# Designing a minibinder against tight junction protein 2

The target is the guanylate kinase-like domain of mouse tight junction protein 2, a scaffolding protein of cell junctions. Its site combines helical surfaces with neighbouring loops and a short stretch of strand.

Target sequence: GDRADFWRMRGQRSSGGVKKNLRKSREDLAAAVSVSTKFPAYEKVLLREAGFKRPVVLFGPIADIAMERLATELPDLFQTAKTEPKDAGSEKSSGVVRLNTVRQIIEQDKHALLDVTPKAVDLLNYTQWFPIVIFFNPDSRQGVKTIRQRLSPTSNKSSRKLFDQANKLKKTCSHLFTATINVNSANDGWFGSLKDSIQ

Starting minibinder, 86 residues: NKIPEFIKKGGKISELEEKDRQYLIRQIKLYYIFKKYKSDDKYDEDDIKYTEEELNEKAKEFFKEEPKVRKEILENLDDNGLEVRQ

At the start, binder helices 2 and 3 meet around target Y126, while the binder's C-terminal tail runs alongside target G95 to V97 and D115 to T117. All structures and binding outcomes here are computed, and none has been checked by experiment. Each design makes one edit to the working design, meaning the best so far, and is compared with it.

## Helix 2 near target H175

Binder Y23, in helix 2, only grazes target F130. True or false: relative to the starting design, Y23N would favor binding to the target.

Prediction: True, and Y23N enters the working design. N23 brushes target H175, the binder shifts its pose, and binder Q86 loses a hydrogen bond to the backbone of target S93. Such light contact does not explain the gain, though the smaller side chain may let the helix settle differently.

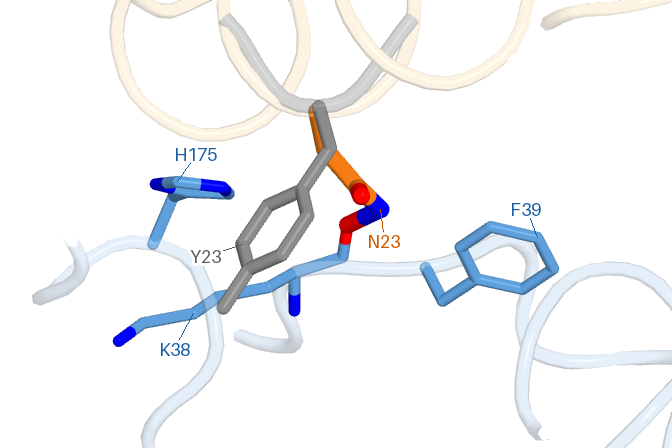
Y23N is shown near target K38, F39 and H175, with the old binder laid onto the new pose, the old side chain gray, the new one orange and target residues blue. Throughout, dashed lines are the polar contacts of just the one model drawn; the text counts only contacts that most of the models share.

One helical turn earlier, binder K19 lightly touches target H175. Should I prioritize K19Q when choosing which binders to make?

Prediction: No, deprioritize it; predicted binding falls, so K19 stays. Q19 rests against target A4 in a shifted pose. The binder's N-terminus gains contacts, but binder R26 loses its salt bridge to target D122 and its hold on target H175, which probably costs more.

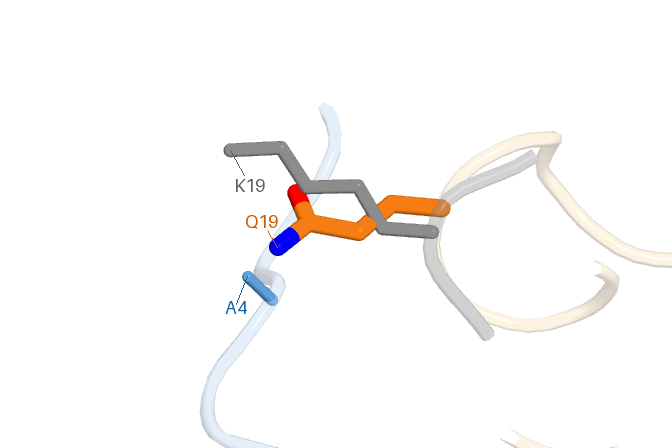
K19Q is shown with target A4, the old binder overlaid on the new pose.

## The end of helix 3 and the tail

Binder L82, in the tail, forms a backbone hydrogen bond with target V97 and nestles among target L99, V116, A120 and L124. What verdict would you give L82W for binding the target?

Prediction: Strongly unfavorable; modelled binding drops sharply, and L82 stays. The binder can no longer be placed reliably, so its new contacts are unknown. Tryptophan is probably too bulky for this hydrophobic pocket.

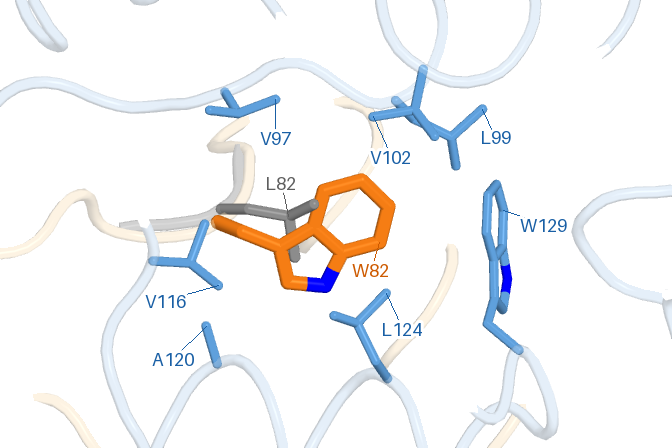
L82W is shown with target V97, L99, V116, A120 and L124, the old binder overlaid on the new pose.

L82N puts a polar amide in place of that same leucine, among those same nonpolar target residues. How does it fare compared with the working design?

Prediction: It fares far worse and is set aside. Again no dependable bound arrangement emerges. Asparagine is near leucine in size, but burying an amide without hydrogen-bond partners is costly. Together, the two edits suggest that the pocket needs both a suitable shape and a nonpolar occupant.

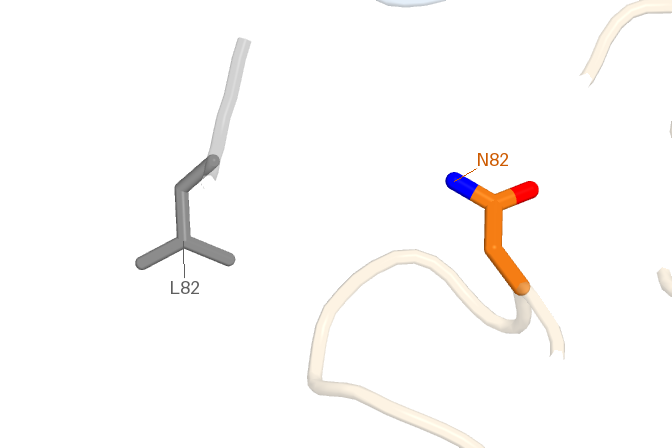
L82N is shown with the old binder overlaid on the new pose and no target residue close enough to draw.

Binder D79, in helix 3, hydrogen-bonds through its backbone to target R98. Does D79K confer improved recognition of the target?

Prediction: Yes, predicted recognition improves slightly, and D79K is carried forward. K79 keeps the backbone bond, while binder R26 loses contact with target H175 and binder R70 loses its hydrogen bond to the backbone of target Y126. These contacts do not account for the small gain.

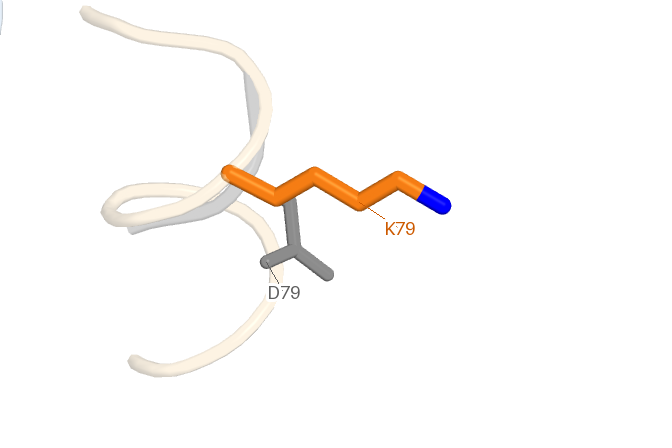
D79K is shown with no target residue near enough to draw.

Binder V84, in the tail, lies against target T83, G95, V96 and D115, and its backbone bonds to that of G95. True or false: relative to the working design, V84L would favor binding.

Prediction: False; binding is expected to be about the same, and V84 stays. L84 still touches target T83, G95 and V96 but loses the D115 contact and the backbone bond, while the binder's N-terminus gains contacts. The position seems to tolerate a longer aliphatic side chain without profiting from it.

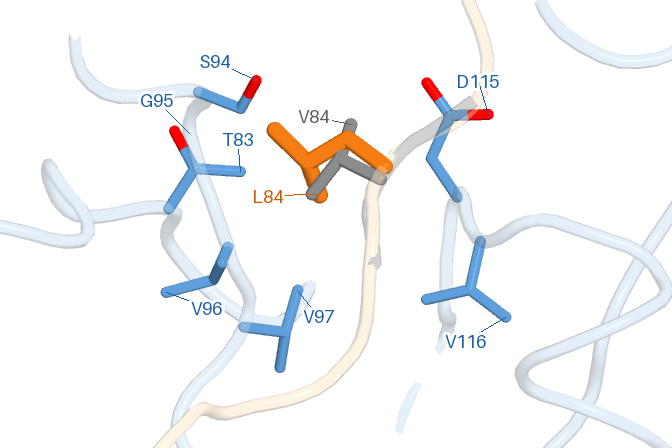
V84L is shown with target T83, G95, V96 and D115.

## The central loop, helix 2 and the tail around target D115 to Y126

Binder D40, in the loop between helices 2 and 3, makes only glancing contact with target K119. Should I prioritize D40F?

Prediction: Yes, prioritize it; predicted binding rises, and D40F joins the working design. F40 leans on target L123, and its backbone hydrogen-bonds to target K119. Binder R26 also regains contact with target H175, and binder Q86 bonds to target S94. A nonpolar side chain can cover a leucine as aspartate cannot, which may draw the loop into place.

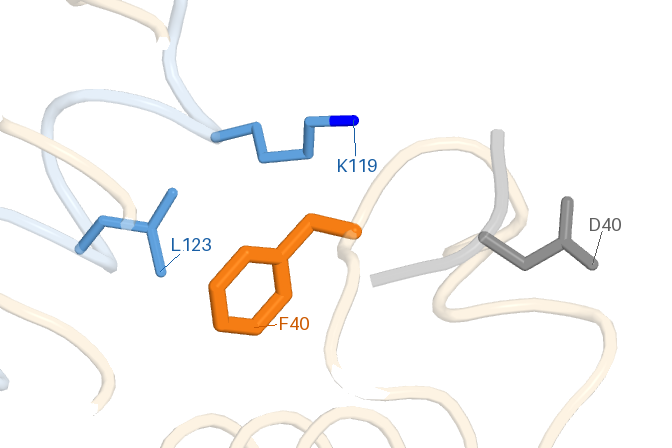
D40F is shown with target K119 and L123, the old binder overlaid on the new pose.

Binder R85, in the tail, forms a salt bridge and a backbone hydrogen bond with target D115. It also bonds to the backbones of target L58 and V116 and lies against F59, D115, V116 and T117. What verdict would you give R85F?

Prediction: Neutral; computed binding is flat, and R85 stays. F85 keeps the backbone bond to target D115 and the packing with F59, V116 and T117, and reaches target P118, Q165 and L169. The pose shifts, and binder R26 loses its salt bridge. Broader packing may make up for the lost polar contacts.

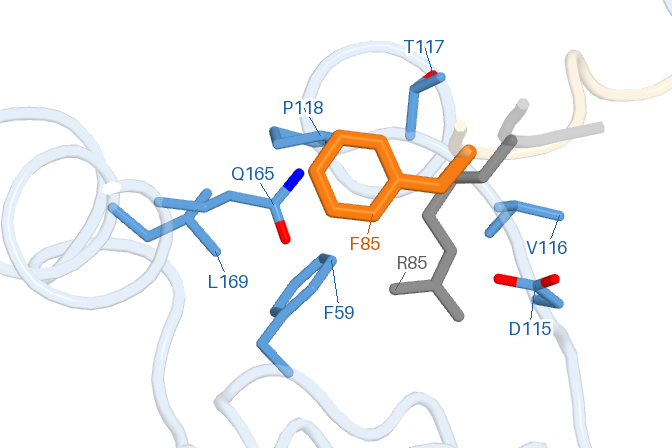
R85F is shown with target F59, D115, V116, T117, P118, Q165 and L169.

Binder L30, in helix 2, sits against target D122, L123 and Y126. How does L30V fare compared with the working design?

Prediction: It fares worse, so L30 is kept. V30 reaches only target Y126, and the hydrogen bonds from binder F40 to target K119 and binder Q86 to target S94 disappear. Valine is probably too short to span this surface, and its branching next to the backbone also suits a helix less well.

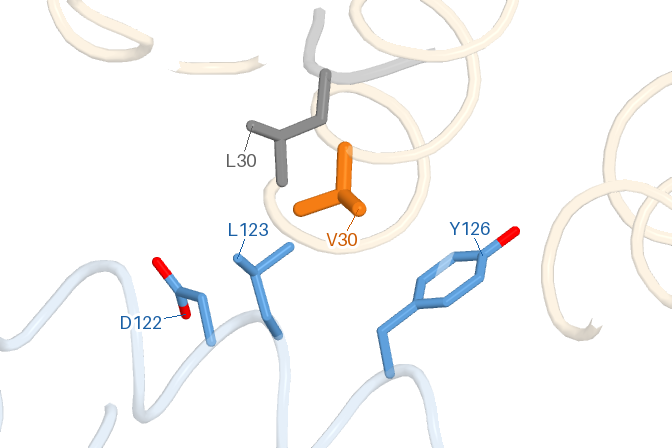
L30V is shown with target D122, L123 and Y126.

Back in the tail, binder R85 still holds its salt bridge to target D115 and its bonds to the target backbone. Does R85H confer improved recognition?

Prediction: No; modelled recognition is essentially unaffected, and R85 remains. H85 touches target F59, D115 and V116 and keeps the backbone bond with D115, but loses the salt bridge and arginine's other hydrogen bonds. As with phenylalanine, this suggests that a positive charge is dispensable here.

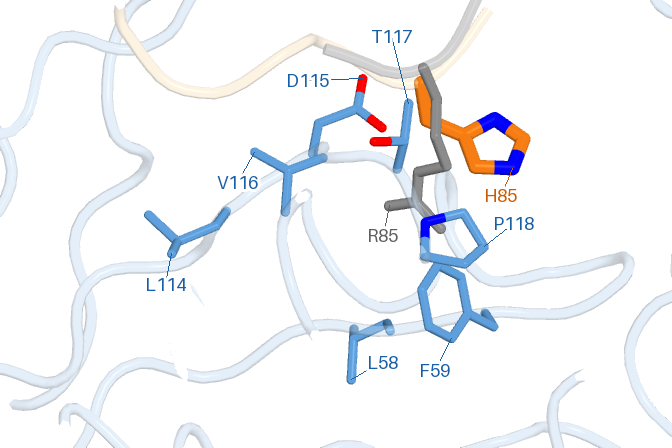
R85H is shown with target L58, F59, D115, V116 and T117.

Binder Q86, the last residue, hydrogen-bonds to target S94. True or false: Q86W would favor binding.

Prediction: False; predicted binding hardly moves, and Q86 stays. W86 finds no lasting partner. Elsewhere the binder's N-terminus gains contacts, while binder R26 loses its salt bridge. Chain ends are often mobile, so this side chain may contribute little in either form.

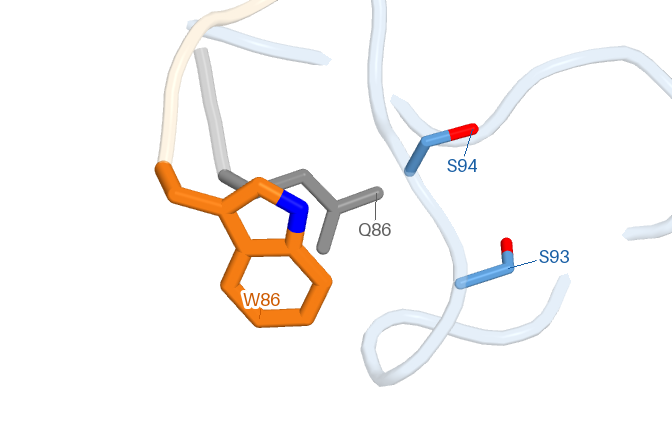
Q86W is shown with target S93 and S94.

Binder Y31, in helix 2, rests against target Y126. Should I prioritize Y31H when choosing which binders to make?

Prediction: Yes, give it high priority; predicted binding rises greatly, and Y31H enters the working design. H31 keeps the packing and adds a hydrogen bond to target Y126. Binder Q27, a turn away, gains hydrogen bonds to the backbones of target D122 and Y126. The smaller ring probably presents a well-placed nitrogen while letting the neighbouring glutamine reach its partners.

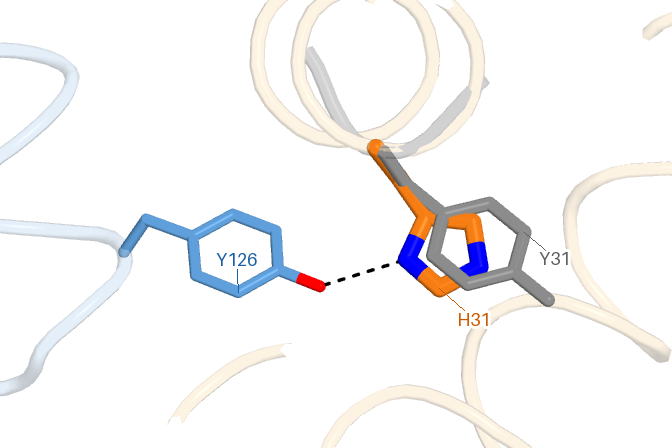
Y31H is shown with target Y126.

Binder D41, in the central loop, has no persistent contact with the target. What verdict would you give D41Q?

Prediction: Neutral; computed binding stays level, and D41 is retained. Q41 forms a hydrogen bond to target K86. Such a bond may gain little if both partners are otherwise well solvated by water.

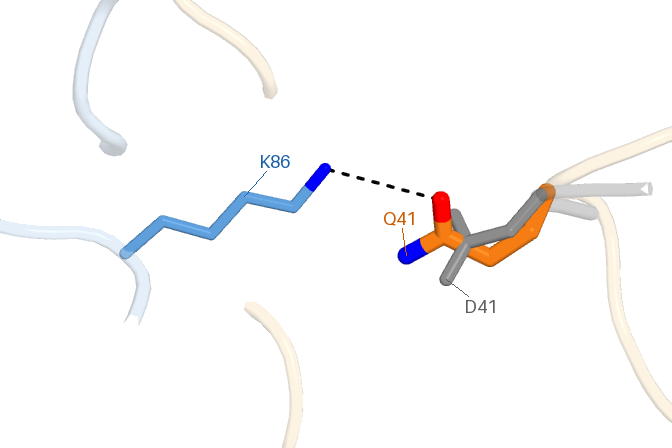
D41Q is shown with target K86.

Next door, binder F40 lies against target K119 and L123, with its backbone bonded to K119. Briefly, how does F40V fare against the target?

Prediction: It fares about equally, and F40 stays. V40 preserves both the packing and the backbone bond. The earlier gain over aspartate therefore seems to come from nonpolar character, or from removing the charge, with no need for an aromatic ring.

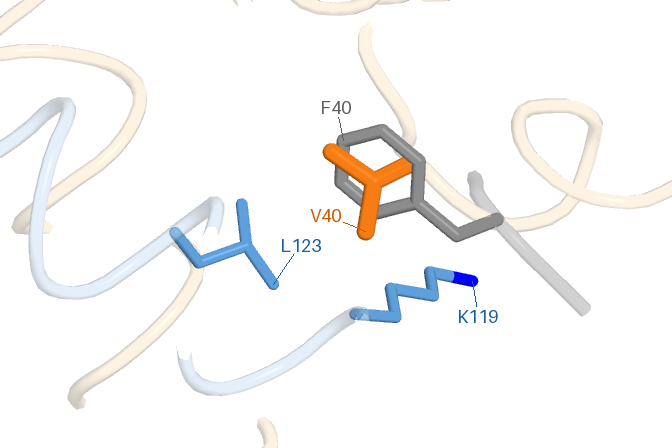
F40V is shown with target K119 and L123.

## Salt bridges to target D115, R103 and K119

Binder R85 pairs with target D115 and bonds to the backbones of target L58 and V116. Does R85K, which conserves the charge, confer improved recognition?

Prediction: No; recognition is expected to be much the same, and R85 stays. K85 reproduces arginine's contacts except for the hydrogen bond to target V116. Arginine, phenylalanine, histidine and lysine all share the backbone bond with target D115 and packing against F59 and V116, so these may be what matters here.

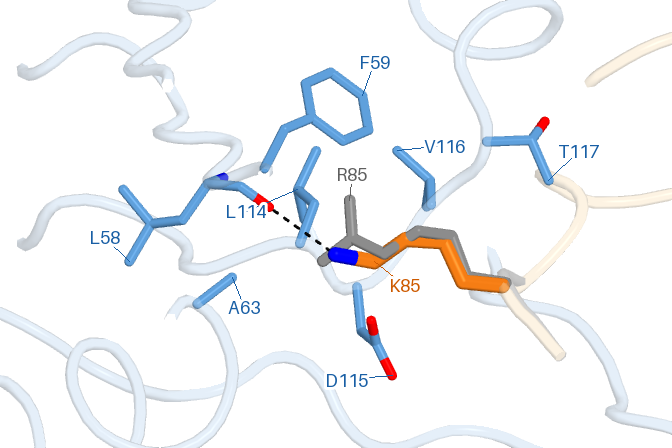
R85K is shown with target L58, F59, D115, V116 and T117.

Binder D78, in helix 3, forms a salt bridge with target R103. True or false: relative to the working design, D78Y would favor binding.

Prediction: False; modelled binding is about unchanged, and D78 is kept. Y78 gives up the salt bridge and settles against target L99 and N100, while binder R70 gains a salt bridge to target E43. The gains and losses plausibly cancel.

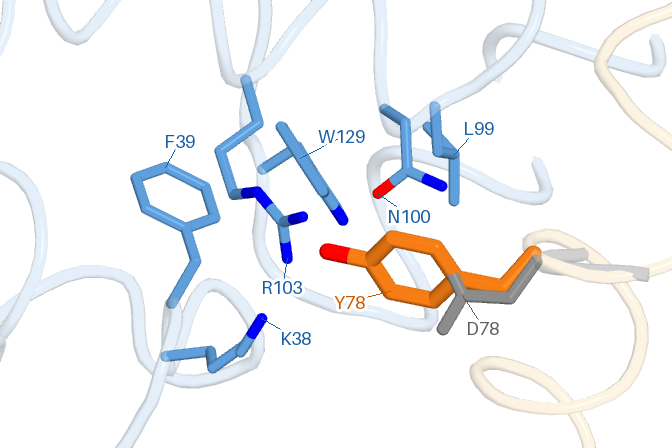
D78Y is shown with target L99, N100 and R103.

Binder E45, in the central loop, forms a salt bridge with target K119. Should I prioritize E45Q?

Prediction: There is no particular reason to; predicted binding is about the same, and E45 stays. Q45 has no stable partner, but binder Y43 now touches target K119, and binder Q22 and R26 hydrogen-bond to target H175. Either the salt bridge is worth little or these contacts compensate for it.

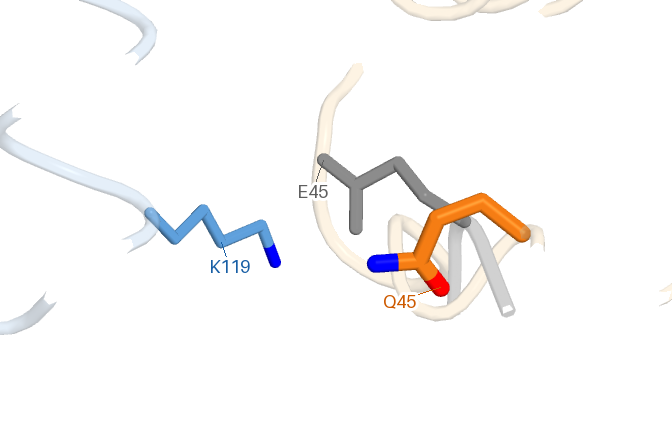
E45Q is shown with target K119.

## The whole interface

The best design overall is Y23N/Y31H/D40F/D79K. It is predicted to bind far better than the start, and its interface is modelled with confidence.

Final sequence: NKIPEFIKKGGKISELEEKDRQNLIRQIKLHYIFKKYKSFDKYDEDDIKYTEEELNEKAKEFFKEEPKVRKEILENLDKNGLEVRQ

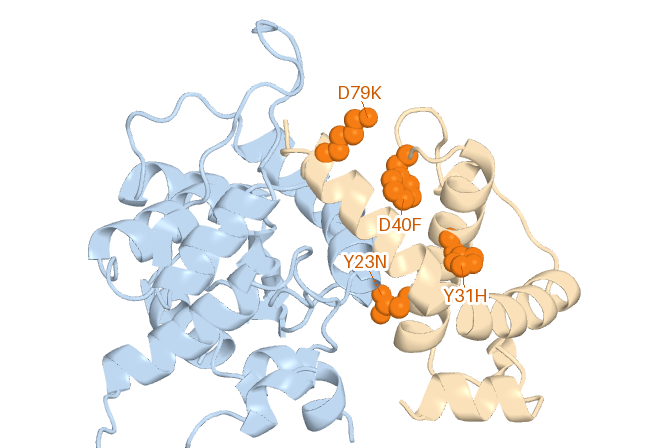
The final complex is shown with the target pale blue, the binder pale orange and the side chains that differ from the start as orange spheres.

The predictions favor a binder that fills the pocket beside target L99, A120 and L124 and fits closely around target D122, L123 and Y126. For the pocket, they favor leucine at binder position 82. On helix 2, they favor leucine at 30 for its reach and histidine at 31 for combining packing with a hydrogen bond, supported in the model by binder R26 and Q27. Binder position 40 does well with a nonpolar side chain, either phenylalanine or valine, against target L123.

Near target H175, the predictions prefer asparagine at binder position 23 and lysine at 19. They also lean slightly toward lysine at 79 in helix 3, for no evident reason. Binder positions 41, 45, 78, 84, 85 and 86 tolerate the edits tried without benefiting, so a visible salt bridge or hydrogen bond is a poor guide to importance on its own. What the predictions advise against is shortening L30 to valine, replacing K19 with glutamine and, above all, putting a very bulky or polar side chain at 82.